Nanobody variants against Sphingomonas RadC

The target is the DNA repair protein RadC from Sphingomonas, possibly a single domain of it.

Target sequence: MPDWPRDAATSLPPPFHSLGRLPREVAVTLYLNKDGVRVGSRHFMSDRRESVDVSVRLLVSDVLALNAAGVLLAHNHPRGDHRPSGEDLRFTRRLFATLETIGVRLLDHYVVAPGGWTSFREEGLL

Starting nanobody, numbered sequentially along the chain: ELQLVESGGGLVQAGGSLTVSCAASGRTFFISRMGWSRQAPGKERELVAVIGLYGSTNYADTVKGRFTISRDNAKNTLYLQMNSLKPEDTAMYYCAAKAYEDTGNWYWGQGTQVTVSG

Structure prediction before any mutation:
Amino acid sequence: MPDWPRDAATSLPPPFHSLGRLPREVAVTLYLNKDGVRVGSRHFMSDRRESVDVSVRLLVSDVLALNAAGVLLAHNHPRGDHRPSGEDLRFTRRLFATLETIGVRLLDHYVVAPGGWTSFREEGLL
Amino acid sequence: ELQLVESGGGLVQAGGSLTVSCAASGRTFFISRMGWSRQAPGKERELVAVIGLYGSTNYADTVKGRFTISRDNAKNTLYLQMNSLKPEDTAMYYCAAKAYEDTGNWYWGQGTQVTVSG
């Protein structure tokens, strides 16, 4: 049987491509309806260079207003590598649990840096 | 379970065109990737094309420039447009899909036969 390559068609979603060039931390959410069509997006920014605060309240508000069924999340590490931090892991688990409570899927979380990107799903972290 | 049903196969003359389709059903999910493989009589199954949710594609060298993979996410339907068909393209064409939540498994259809004469 042909072994379908594990990396076939794996790529960073195009809306996240510019994150690797930003000088400060930014997080971006993409909201998809049940058919997989993008229905909205939001950028989260912080005046602090060390982190960006993703407001779960705003994210949930967006999801409800847009009637979204799925969320793709990314943030960048301007000066670090693309390895998820401990805070990234804890936040992602909390967000996943919150969205599942209201029937919405956190599809993936990407960490983007100048040298590449990491997918939570591909790393088994989701 | 996710179910995949291929259709659109048939007999076509060399140089002709044909579109095969694959309908996905059975679960509500986000399908991360879909693709086509084929198996000719007496040969091993080979990958033909794959497409991701956002439209990224990969093609086997033997079909580049002649075949186009596409998907309609709203209908959960996958297409393969095959142009400039050759007798060597004769095969059973199988649809495959992978969901975000099921990182280890691909779902497969039963296939649709494409026969290129001449």

Every structure and outcome here is a prediction, with no binding experiment behind it.

Problem: The starting nanobody is the first incumbent. How does E101→Y in its CDR3 fare?

Solution: It ranks worse and is dropped. Binder E101 forms a salt bridge with target R105, which a neutral tyrosine cannot do. The lost charge is a plausible cause, but the new complex is too uncertain to confirm it.

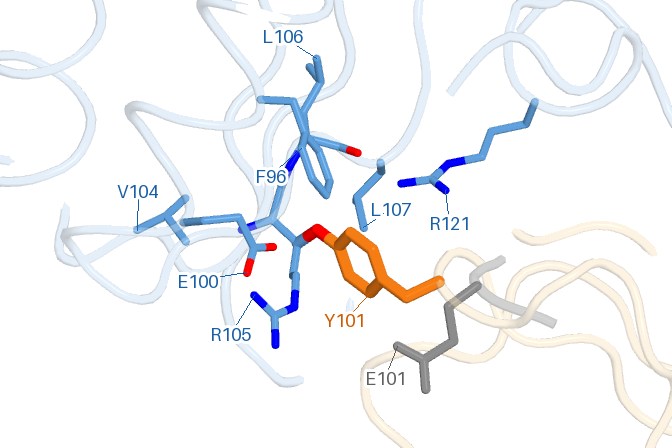
E101→Y near target R105, L107 and R121, with the old side chain gray, the new one orange and target residues blue. The close-ups each come from a single predicted structure, whose polar contacts are dashed; the discussion ignores those that don't recur across predictions.

Problem: What follows from the binder changes S56→Y, Y100→R and W106→M?

Solution: The calculation disfavors them. In the incumbent, S56 in CDR2 hydrogen-bonds to the backbone of target A9, while Y100 and W106 in CDR3 lie against target L107 and W4, respectively. The variant cannot be placed reliably, and no single change can be blamed.

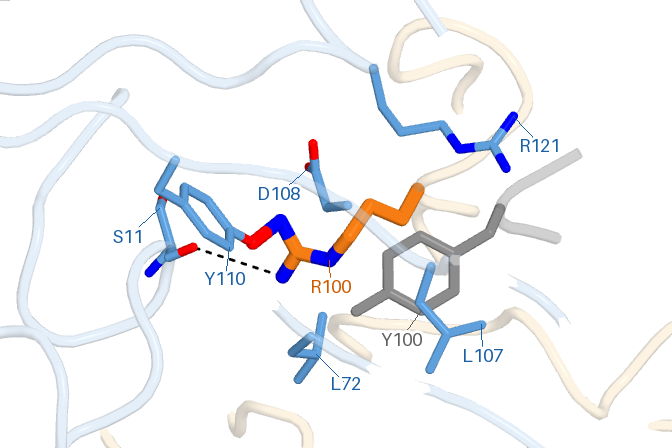
Y100→R near target L72, L107, D108 and Y110.

Problem: How does the binder fare with F30→V, A96→D and Y100→L?

Solution: This is a predicted loss. The incumbent's F30, in CDR1, nestles among target G36, A69, G70, R105 and L107, while its A96 meets target W4 and its Y100 meets target L107. Shrinking the aromatics and putting a charge beside a tryptophan could each hurt, though there is no dependable model of the variant to check.

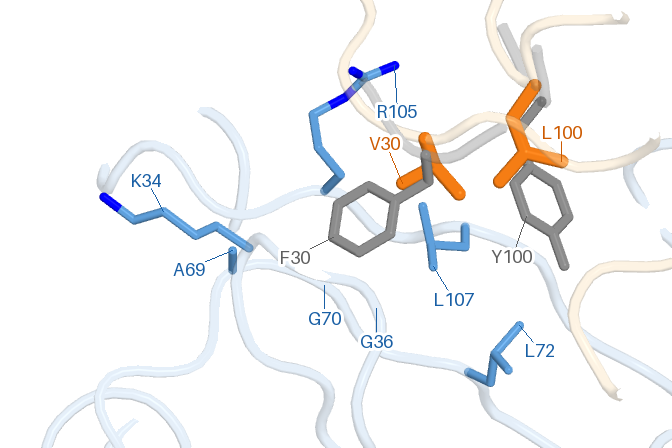
F30→V and Y100→L, overlaid on the earlier design's pose, near target A69, G70, R105 and L107.

Problem: What does W106→L in the binder's CDR3 do alone?

Solution: It ranks far better and becomes the incumbent. Leucine keeps the contact with target W4. Binder R33 now reaches W4 too, hydrogen-bonds to the backbone of target P5 and forms a salt bridge with target D7. Binder V50, Y54 and W108 lose contact with target A9, L72 and W4, respectively. The smaller side chain may let the target's N-terminal loop settle more comfortably against the nanobody.

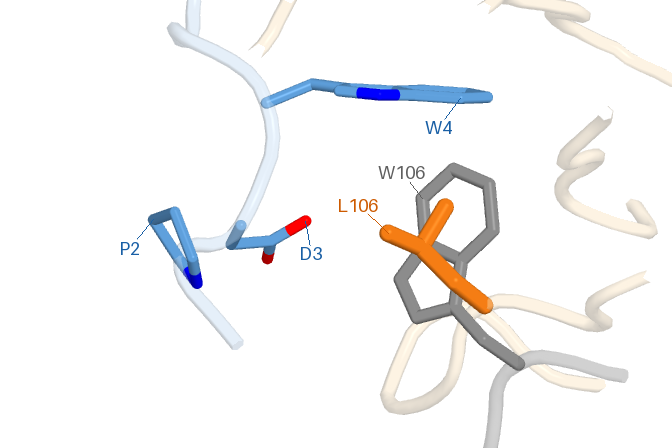
W106→L beside target P2, D3 and W4.

Problem: What happens with Y54→F in the binder's CDR2?

Solution: The change is a predicted gain and is kept. Tyrosine touches target P13, P14, L30 and R38. Phenylalanine keeps the prolines and L30 but trades R38 for the strand residues L32 and L72, suggesting that a ring without a hydroxyl better suits this nonpolar patch. Binder R45 also picks up target P2.

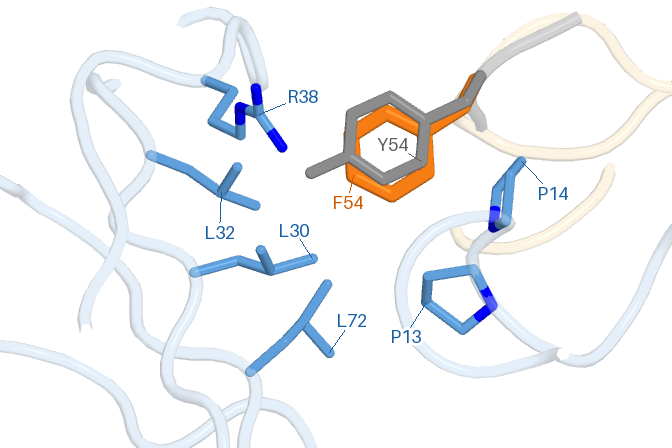
Y54→F among target P13, P14, L30, L32, R38 and L72.

Problem: Where does a design with M34→S, S56→D and E101→V rank?

Solution: It ranks worse than the incumbent. Binder position 34 only grazes target W4 either way. Binder D56 touches target P14 in place of serine's hydrogen bond to target A9, and V101 still meets target R105 but has no salt bridge. The bridge from binder R33 to target D7 is among the other losses, so weaker polar pairing may be responsible.

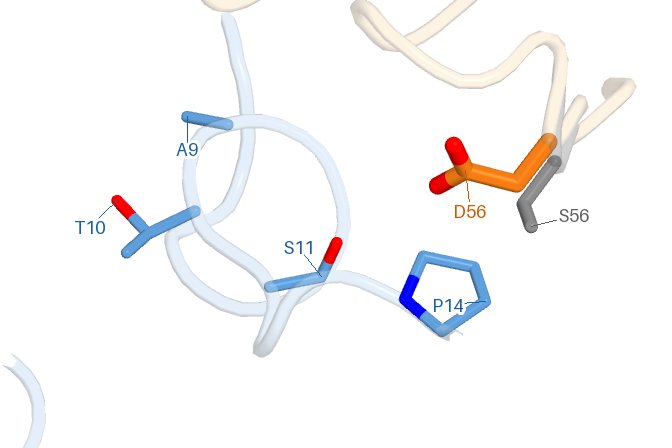
S56→D near target A9, T10, S11 and P14.

Problem: What is the effect of R27→K, T28→G and T103→P in the binder?

Solution: The calculation favors this design, and all three changes carry forward. Binder position 27 has no consistent partner before or after, and position 28 keeps its backbone hydrogen bond to target R105. At binder position 103, proline gives up a hydrogen bond to the backbone of target R121 but rests against both R121 and E122 in a helix. It may also stiffen CDR3, though the credit cannot be divided among the changes.

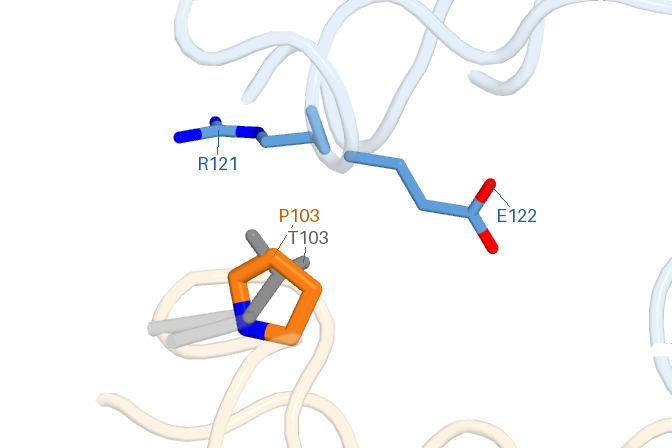
T103→P beside target R121 and E122.

Problem: How does a binder carrying F54→Y, K98→A and E101→Y compare?

Solution: It ranks far worse, so the incumbent stays. Binder Y54 loses target L30 and L32. In CDR3, A98 gives up lysine's salt bridge to target D3 and most of its contact with W4, while Y101 touches target R105 without pairing charges. Both packing and electrostatics probably suffer.

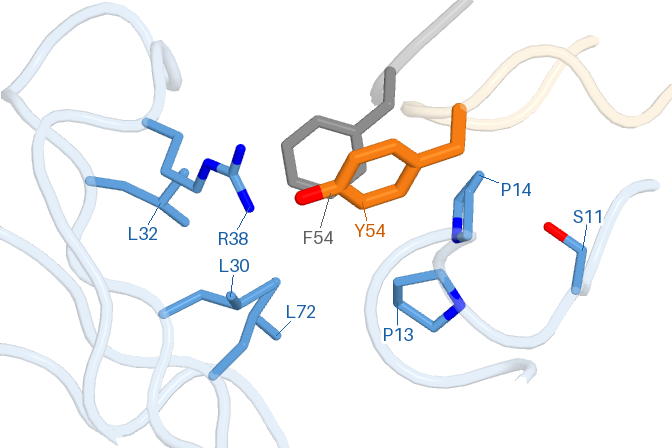
F54→Y near target P13, P14, L30, L32 and L72.

Problem: What about G28→Q, G35→L and F54→Y in the binder?

Solution: The result is a large predicted loss. Binder Q28 lacks the backbone hydrogen bond to target R105, and Y54 exchanges target L72 for R38. Binder L35 presses against target W4, but binder L47 loses W4 and K98 loses its bridge to target D3. The added bulk may displace the target's loop.

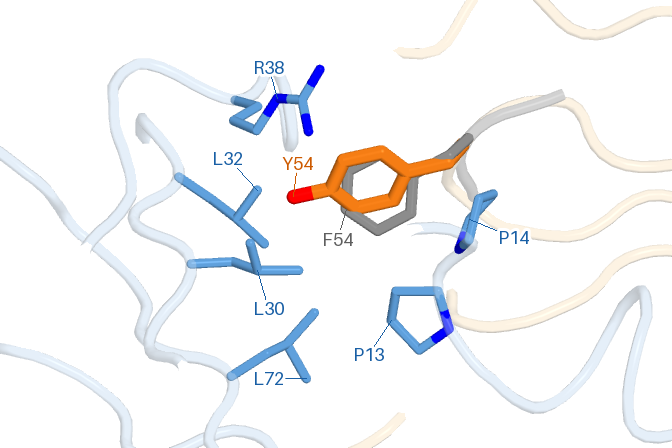
F54→Y with target P13, P14, L30, L32, R38 and L72.

Problem: How do the binder changes R33→E, G35→L and F54→S fare together?

Solution: They are strongly disfavored by the calculation. Binder E33 hydrogen-bonds to target W4 and the S11 backbone, replacing arginine's bonds to T10 and the P5 backbone. Binder L35 again meets target W4 while the bridge from K98 to target D3 disappears. Binder S54 retains only target P14, probably because serine is too small and polar to cover the patch.

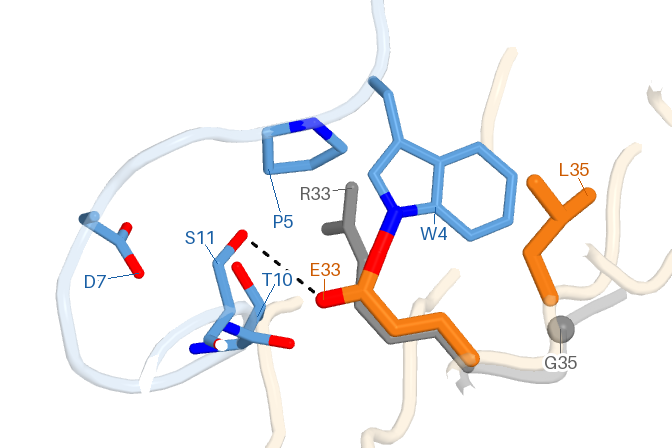
R33→E and G35→L near target W4, P5, D7, T10 and S11.

Problem: What comes of a design with F54→V, S56→L and Y100→W?

Solution: It ranks far worse. The incumbent's F54 covers the proline and leucine patch, its S56 bonds to target A9, and its Y100 fits against target L72, L107 and D108. The changes could disturb all these sites, but the modelled arrangement is too unreliable to say.

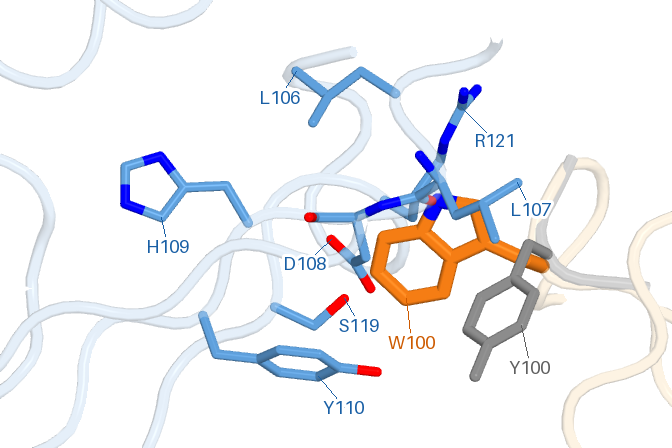
Y100→W, overlaid on the earlier design's pose, near target L107, D108 and Y110.

Problem: How does the binder respond to G35→V, L53→M and Y100→N?

Solution: A large predicted loss follows. Binder V35 only brushes target D3 and W4, position 53 shifts from target G36 to L32, and N100 keeps target L107 but loses L72 and D108. Although binder R33 gains polar contacts, A96 and K98 come away from target W4. The missing ring and a disturbed loop are both possible causes.

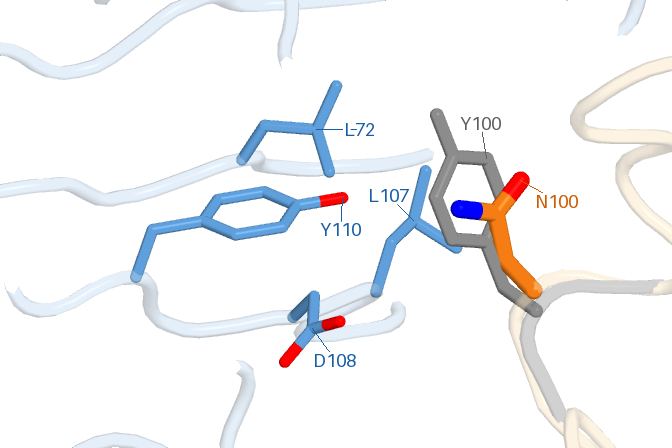
Y100→N near target L72, L107, D108 and Y110.

Problem: What does A97→L in the binder's CDR3 do?

Solution: The ranking is essentially unchanged, and the incumbent keeps alanine. Either residue only skims target W4, which may explain the indifference. New contacts from binder F30 to target R105 and from binder E101 to target R121 bring no clear benefit.

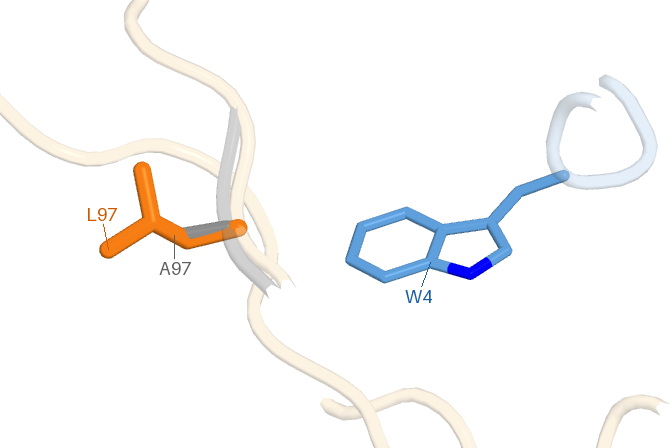
A97→L near target W4.

Problem: Where does V50→L in the binder's CDR2 land?

Solution: It ranks about level with the incumbent, so valine stays. Both side chains touch target W4, and leucine swaps target T10 for P5, apparently an even trade.

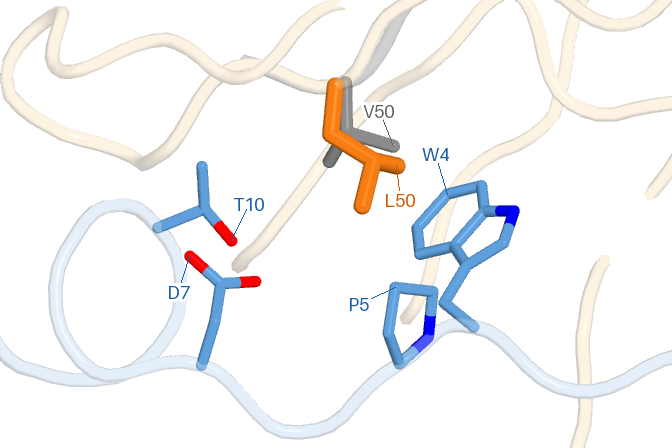
V50→L near target W4, P5, D7 and T10.

Problem: What results from F54→Y, K98→A and P103→T in the binder?

Solution: The calculation strongly disfavors the combination. Binder Y54 meets target R38 instead of L32 and L72, A98 loses the salt bridge to target D3 and nearly all contact with W4, and T103 scarcely reaches target R121 and E122. Any of these losses could contribute.

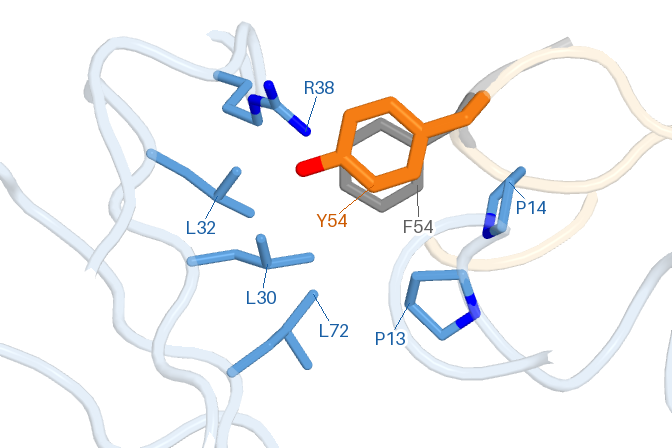
F54→Y beside target P13, P14, L30, L32, R38 and L72.

The best design overall carries R27→K, T28→G, Y54→F, T103→P and W106→L. It ranks far better than the start, and its interface is predicted with confidence.

Final sequence: ELQLVESGGGLVQAGGSLTVSCAASGKGFFISRMGWSRQAPGKERELVAVIGLFGSTNYADTVKGRFTISRDNAKNTLYLQMNSLKPEDTAMYYCAAKAYEDPGNLYWGQGTQVTVSG

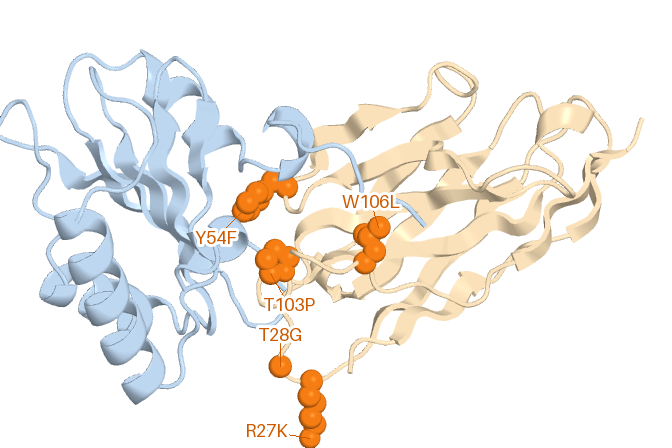
The whole final complex, with the target pale blue, the binder pale orange and side chains that differ from the start as orange spheres.

The predictions favor a binder that surrounds target W4 without crowding it, using R33, L47, V50, A96, K98 and L106. Leucine is much preferred to tryptophan at binder position 106, while valine and leucine serve about equally at 50. Aromatic rings cover the target's strands: binder F30 lies on A69 and G70, Y100 on L72 and D108, and F54 on L30, L32 and L72, where phenylalanine is preferred to tyrosine.

The favored design also pairs binder K98 with target D3 and binder E101 with target R105, and hydrogen-bonds to the target's backbone through R33 and S56. The predictions argue against removing those charges, replacing S56, enlarging binder G35 or shrinking the aromatics, although most of these cautions rest on designs with several changes at once.